Researcher: The binder covers a stretch of β-strands and neighbouring loops on a RusA family crossover junction endodeoxyribonuclease from Eubacteriales.

The target is: MEAKFTIPGRAIPKARPRVTRAGYAYTPRTTQQFEQLVRIAYKNQCGNFEFPKGAPLLMNIEFCFEPPKSWPKQKREKAIQRKKYPTARPDLDNLWKAVADALNGIAYNDDSQIVAVTCRKVYGEKYRSNVQIATLNY

The starting 88-residue minibinder is: MSKPLYSDKLLAFIVFVDKNGEVKRAMLRGDDGEVFVHVILKPFTKEIAEQVAEIYGADVYYVSEENFGKSDEEIAKIAIAEVKKRKQ

This is the structural model for those sequences.
């Protein structure tokens, strides 16, 4: 079993909740917006498909970033041609966690079902994230 | 099964196995210098490693404990060379 979909826009890492002066915790707006993009993209491209409860899953993600606009044209072209790779923050660990958390109760019952993650950051012409989720047979 | 996410690339799924047969870590490498982060959240077996490699469109390369001291770059070079031989 597998699901594939593409998330438009810039990937935003999982952020720590912030605390107000009144002591209430909240999630920053940009993190909420990315997580909503993940959910919308999944529903539009995969519909109501849900992996079986307790099924062990592999998650596979390519996070595509636009090269900085401040770079010279030649440097940006080399990056898009995959001759350069993104090395700056955010860390891949926080990026895939944002995707996995957003899909809880939608693609699968709980992200604890994910037994392995493979991901990378690349440069490309547009911000987007290509996602594949597949079952493993134990 | 649908086309793997990386189907147009030569990929080695490099699996580090200690003397007891336990998988300690893994990494995914391409012959064009591409580097992938691979995170294992539960223990792997060799059977699971083969399934994962099939999903990626990669060939498995096992690293024995005596070679754990080598750099990831050196191991990746060896693994890609071996995978190329298998693809003939």
């Amino acid at each position: 079993m597998e699901a594939k979909f593409t998330i438009p826009g810039r990937a935003i890492p999982k952020a720590r909740p912030r605390v107000t002066r009144a002591g209430y915790a909240y999630t920053p707006r940009t993190t909420q917006q990315f997580e909503q993009l993940v959910r919308i993209a999944y529903k539009n491209q995969c519909g109501n498909f849900e992996f079986p409860k307790g099924a062990p899953l592999l998650m596979n993600i390519e996070f595509c970033f636009e090269p900085p606009k401040s770079w010279p044209k030649q440097k940006r072209e080399k990056a898009i041609q995959r001759k350069k790779y993104p090395t700056a923050r955010p860390d891949l660990d926080n990026l895939w966690k944002a995707v996995a958390d957003a899909l809880n109760g939608i693609a699968y019952n709980d992200d604890s079902q994910i037994v392995a993650v493979t991901c990378r950051k690349v440069y490309g012409e547009k911000y987007r994230s290509n996602v594949q989720i597949a079952t493993l047979n134990y | 099964m649908s086309k793997p996410l990386y189907s147009d690339k030569l990929l080695a799924f490099i699996v580090f196995v200690d003397k007891n047969g336990e998988v300690k870590r893994a990494m995914l490498r391409g012959d064009d210098g591409e580097v992938f982060v691979h995170v294992i959240l539960k223990p792997f077996t060799k059977e699971i490693a083969e399934q994962v490699a099939e999903i990626y469109g990669a060939d498995v390369y096992y690293v024995s404990e005596e070679n754990f001291g080598k750099s990831d770059e050196e191991i990746a070079k060896i693994a890609i060379a071996e995978v190329k031989k298998r693809k003939q």

Modeller: The binder's third strand pairs with a target strand, flanked by its N-terminal loop and first helix. All structures and binding effects here are computed, not measured.

Researcher: The binder's F36, in that third strand, rests on target R120. So if I introduce F36->K, does binding go down?

Modeller: Yes, it is predicted to drop, and no reliable pose emerges. Lysine probably sacrifices aromatic packing while bringing positive charge near the arginine.

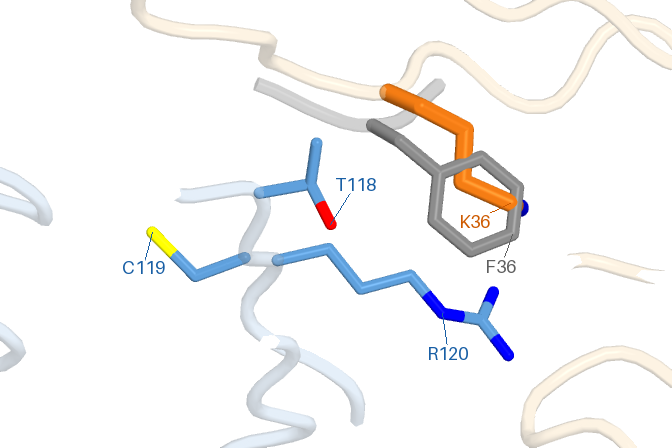
F36->K beside target T118, C119 and R120, with the old side chain gray, the new one orange and target residues blue. In every panel, a dashed line is a polar contact in that particular model; the text goes by what most predictions agree on, which may be fewer bonds.

Researcher: Y6, in the binder's N-terminal loop, touches target N60 and R120. If the binder carried Y6->F, would binding get stronger?

Modeller: Yes, predicted binding strengthens, making this the best design so far. The ring keeps both partners and adds target T118, perhaps settling differently without its hydroxyl.

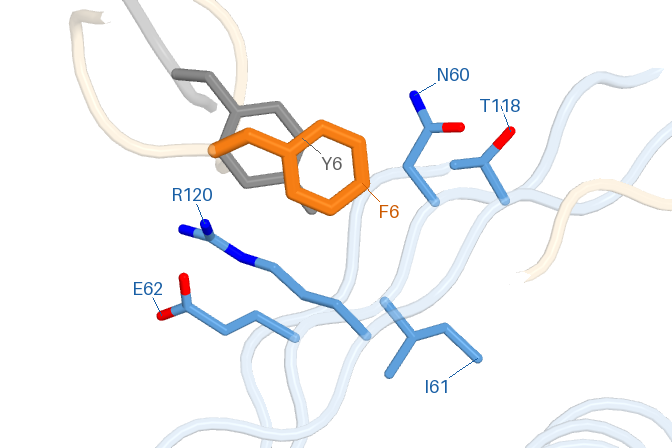
Y6->F beside target N60, T118 and R120.

Researcher: The binder's third-strand E34 lies against target Y85 and forms a salt bridge with R120. What happens in the E34->F mutant?

Modeller: Binding likely goes down. Phenylalanine touches both and reaches target V122, but that apparently cannot repay the lost charge pairing.

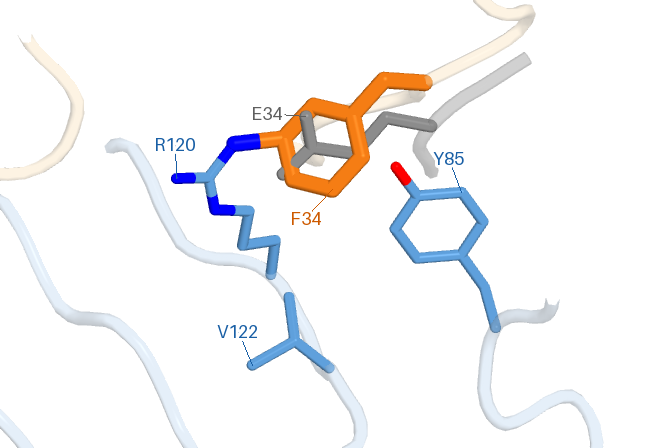
E34->F beside target Y85, R120 and V122.

Researcher: In the binder's loops, K9 hydrogen-bonds to target Y85 near R120, I40 grazes target V115 and A116, and L41 contacts target W96, I114 and V115. If I introduce K9->E, I40->V and L41->F, does binding go down?

Modeller: Yes, it drops in the prediction. E9 gains a salt bridge to target R120, but V40 only brushes V115, and F41 keeps just I114. Binder positions 41 and 42 lose their backbone bonds to V115, a plausible cost, though no substitution is isolated.

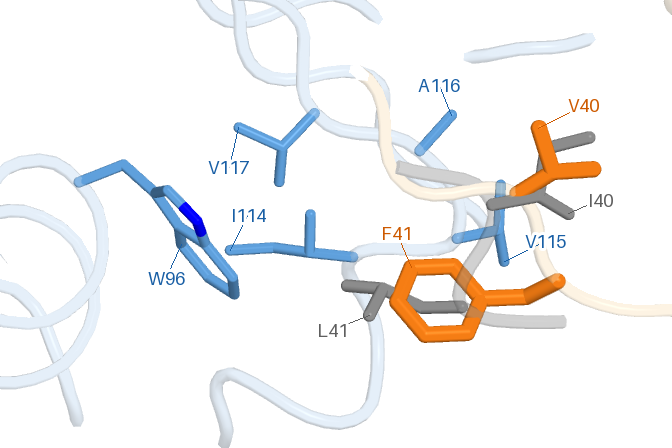
L41->F and I40->V beside target W96, I114 and V115.

Researcher: Binder E34 pairs with target R120, loop residue K42 bonds to target S112 and V115, and first-helix V52 sits on target L58 and L136. Would E34->D, K42->E and V52->L strengthen binding?

Modeller: No, it is expected to weaken sharply, with no dependable pose. A shorter acid, reversed charge or crowded helix face could each contribute.

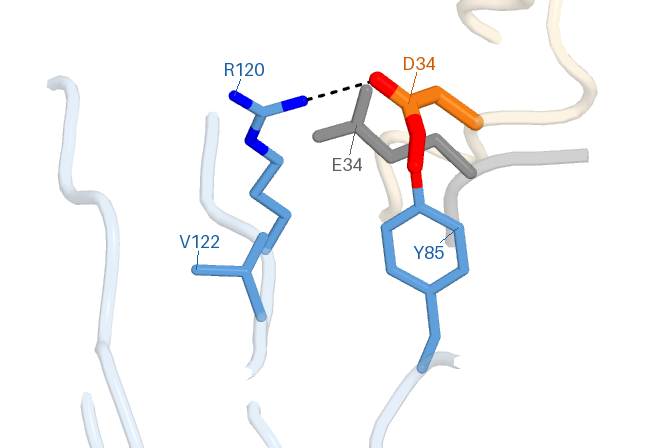
E34->D beside target Y85, R120 and V122.

Researcher: Y56, on the binder's first helix, covers target L58, N60 and T118, hydrogen-bonding to the last. What happens with Y56->E?

Modeller: Binding likely goes up a great deal, and E56 joins F6 in the best design so far. Glutamate retains only T118, hydrogen bond included, while binder F6 reaches target I61 and binder D8 gains salt bridges to target R82 and R120. Removing the ring may let the N-terminal loop settle closer.

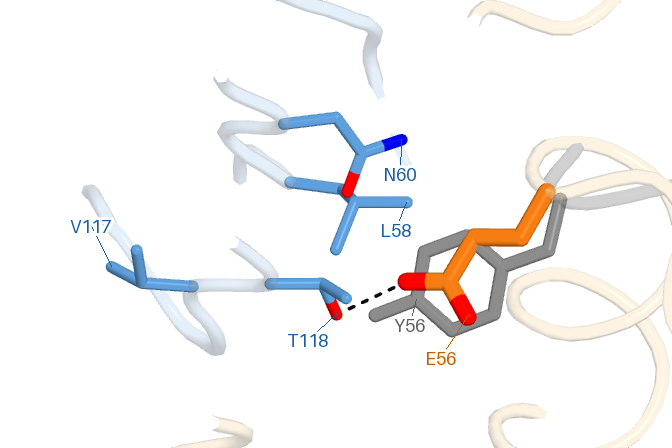
Y56->E beside target L58, N60 and T118.

Researcher: Binder F6 now touches target N60, I61, T118 and R120. If I restore tyrosine with F6->Y, does binding go down?

Modeller: No, predicted binding holds steady, so F6 stays. Tyrosine adds hydrogen bonds to the target backbone at I61 and T118, perhaps just repaying the cost of taking its hydroxyl out of water.

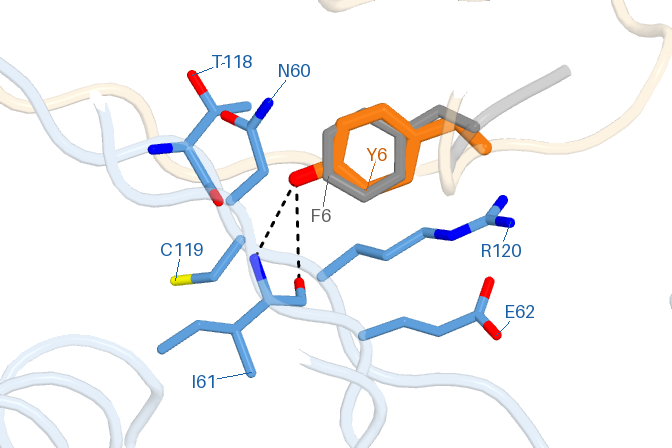
F6->Y beside target N60, I61, T118 and R120.

Researcher: Binder V39 and K42 make backbone bonds to target V117 and V115 respectively, and E56 bonds to target T118. Would V39->A, K42->F and E56->I strengthen binding?

Modeller: No, modelled binding weakens greatly. A39 and F42 barely reach the target and lose those backbone bonds, while I56 touches N60 and T118 without a hydrogen bond. The strand pairing seems to loosen, though the blame cannot be divided.

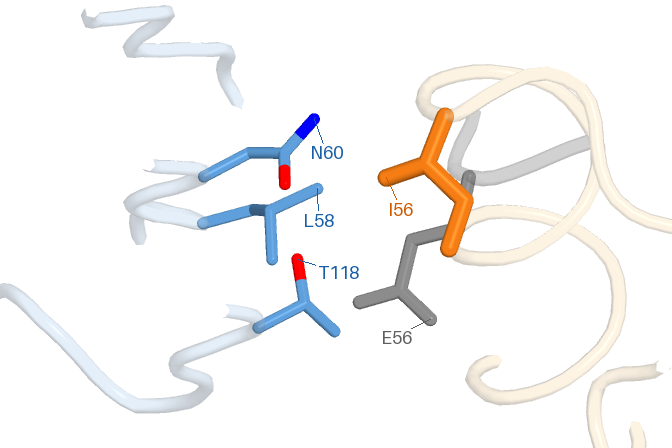
E56->I beside target L58, N60 and T118.

Researcher: Binder F6 lies against target N60, I61, T118 and R120, first-strand A12 has no stable contact, and L41 touches target W96 and I114. What happens with F6->Y, A12->V and L41->W together?

Modeller: Binding likely goes up, and all three enter the best design so far. W41 keeps the backbone bond to target V115, spreads over P56, Q113 and Y138, and bonds to the backbone of S112 and I114. Binder Y6 hydrogen-bonds to target I61, T118 and C119, while V12 stays off the interface. Since F6->Y alone changes little, the broad tryptophan is a tempting explanation, but valine could help internally, or the three could cooperate.

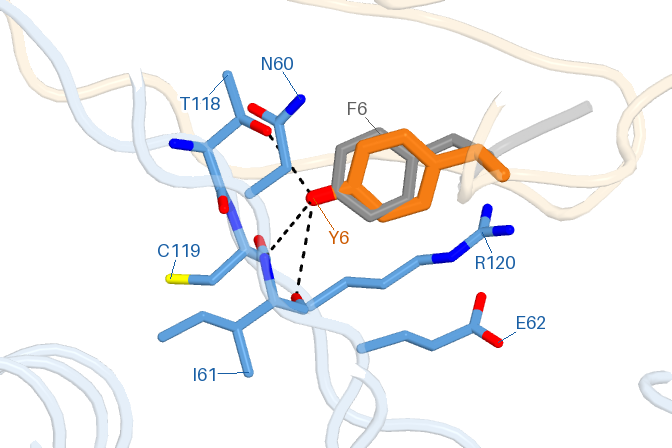
F6->Y beside target I61, T118 and C119.

Researcher: Binder loop residue S7 skims target R82 and R120. If I introduce S7->L, does binding go down?

Modeller: No, it is predicted to hold steady, and serine stays. Leucine finds no lasting contact, suggesting this side chain contributes little.

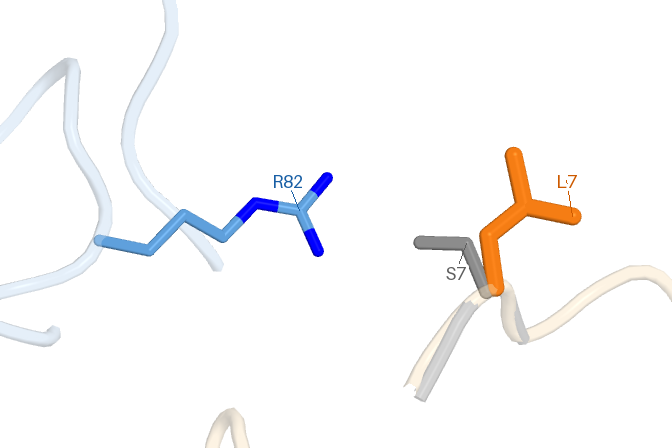
S7->L near target R82.

Researcher: Binder E56 still hydrogen-bonds to target T118. Would E56->P make binding stronger?

Modeller: No, computed binding falls steeply, without a credible pose. Proline cannot supply that bond and probably distorts the helix.

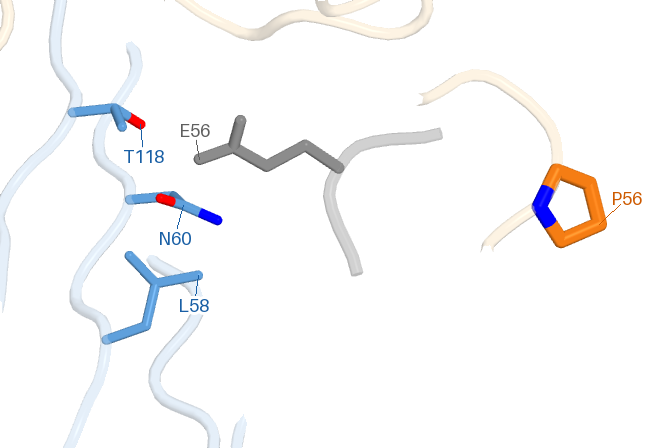
E56->P laid onto the earlier design's pose, near target L58, N60 and T118.

Researcher: Next door, binder I55 nestles against target L58 and A134. What happens in the I55->Y mutant?

Modeller: Binding likely goes far down. No trustworthy pose remains, but I would infer that tyrosine is too bulky for this spot.

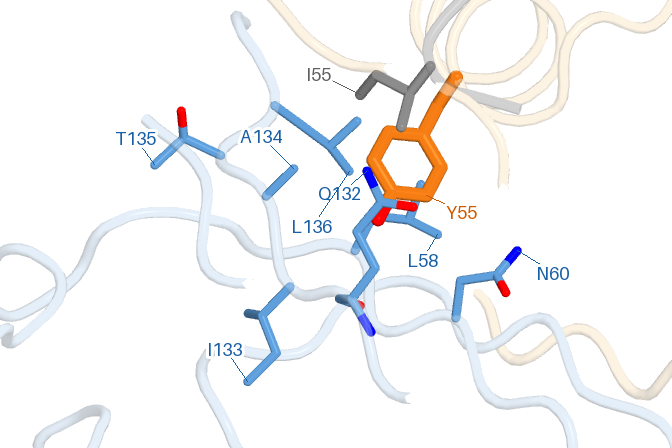
I55->Y beside target L58 and A134.

Researcher: If I introduce E56->Y, replacing the binder glutamate that bonds to target T118, does binding go down?

Modeller: Yes, the predicted drop is large. Tyrosine keeps that bond and regains target L58 and N60, but binder Y6 loses hydrogen bonds to target T118 and C119. Again, a ring here may hinder the N-terminal loop despite making more contact itself.

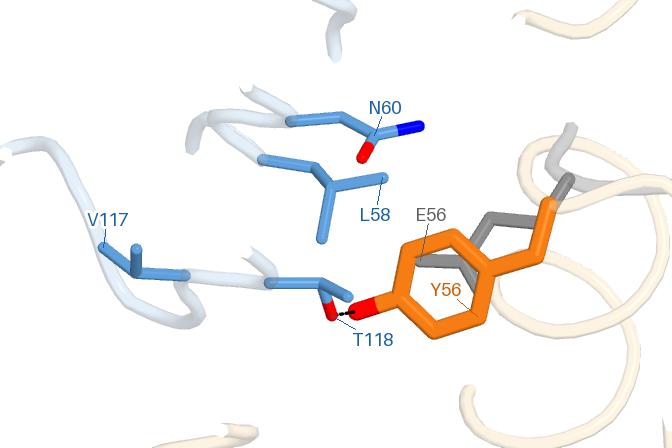
E56->Y beside target L58, N60 and T118.

Researcher: I48, on the binder's first helix, leans on target Y138. Would I48->M strengthen binding?

Modeller: No, it is expected to weaken. Methionine adds target P56, L136 and N137, but binder L5 loses target V131 and Q132, and binder Y6 loses a bond to T118. The longer side chain may shift the binder's seating.

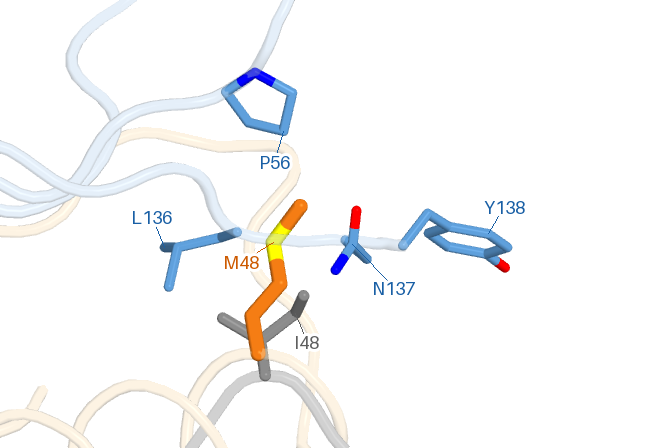
I48->M beside target P56, L136, N137 and Y138.

Researcher: Back at binder I55, against target L58 and A134, what happens with I55->V?

Modeller: Binding likely stays put, and isoleucine is kept. Valine touches the same pair, so a smaller branched hydrophobe seems sufficient.

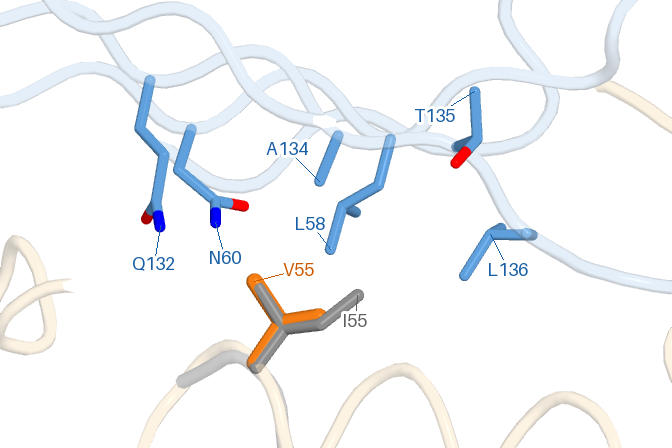
I55->V beside target L58 and A134.

Researcher: Binder loop residue F44 covers target V115, while I48 meets target Y138 and I55 meets target L58 and A134. If I introduce F44->E, I48->T and I55->Q, does binding go down?

Modeller: Yes, predicted binding drops heavily, leaving no convincing pose. Together these polar replacements probably strip away hydrophobic packing.

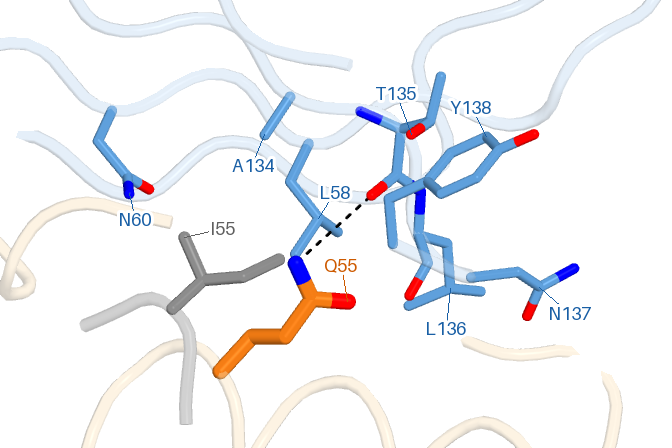
I55->Q beside target L58, A134 and L136.

Researcher: In the binder's loops, S2 hydrogen-bonds to target E2, S7 grazes target R82 and R120, and F44 rests on target V115. Would S2->V, S7->L and F44->A strengthen binding?

Modeller: No, it is modelled as far weaker, with the pose uncertain. S7->L alone is tolerated, so suspicion falls on losing the S2 hydroxyl, the F44 ring or both.

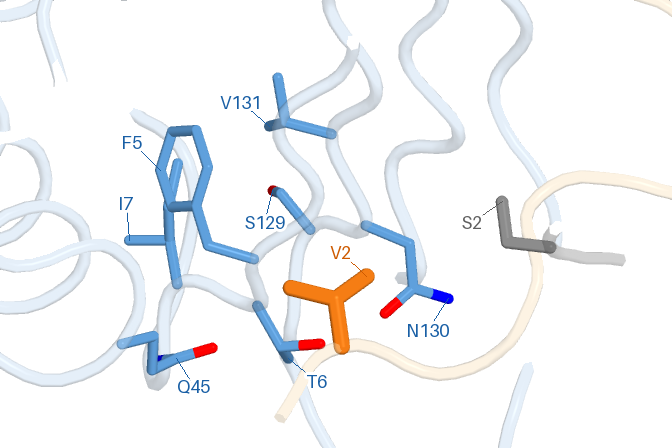
S2->V laid onto the earlier design's pose, near target F5, T6 and N130.

Researcher: Which design comes out best overall?

Modeller: The one carrying A12->V, L41->W and Y56->E, with position 6 back at tyrosine: MSKPLYSDKLLVFIVFVDKNGEVKRAMLRGDDGEVFVHVIWKPFTKEIAEQVAEIEGADVYYVSEENFGKSDEEIAKIAIAEVKKRKQ

It is predicted to bind far better than the start, with a confidently modelled interface. Its strand pairing is shifted by one residue: binder F36, H38 and I40 bond to target C119, V117 and V115, originally the partners of binder V37, V39 and L41.

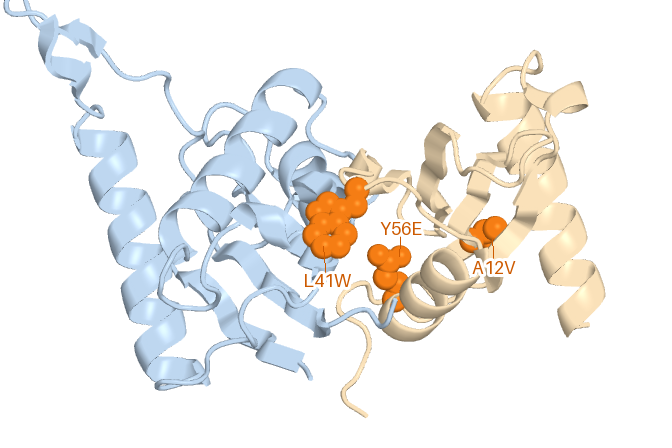
The final complex, with the target pale blue, the binder pale orange and side chains that differ from the start as orange spheres.

Researcher: What does this target want from a binder?

Modeller: The predictions favor backbone pairing along target V115 to C119, with hydrophobic cover beside it: binder W41 and F44 on target V115, I48 on target Y138, and V52 plus isoleucine or valine at 55 on target L58. They favor phenylalanine or tyrosine at binder position 6, acids near target R82 and R120, and, most clearly, glutamate at 56 facing target T118.

In the binder, they argue against tyrosine or proline at 56, tyrosine at 55, methionine at 48, lysine at 36 and phenylalanine at 34, and against combinations that loosen the strand pairing or make the hydrophobic face polar.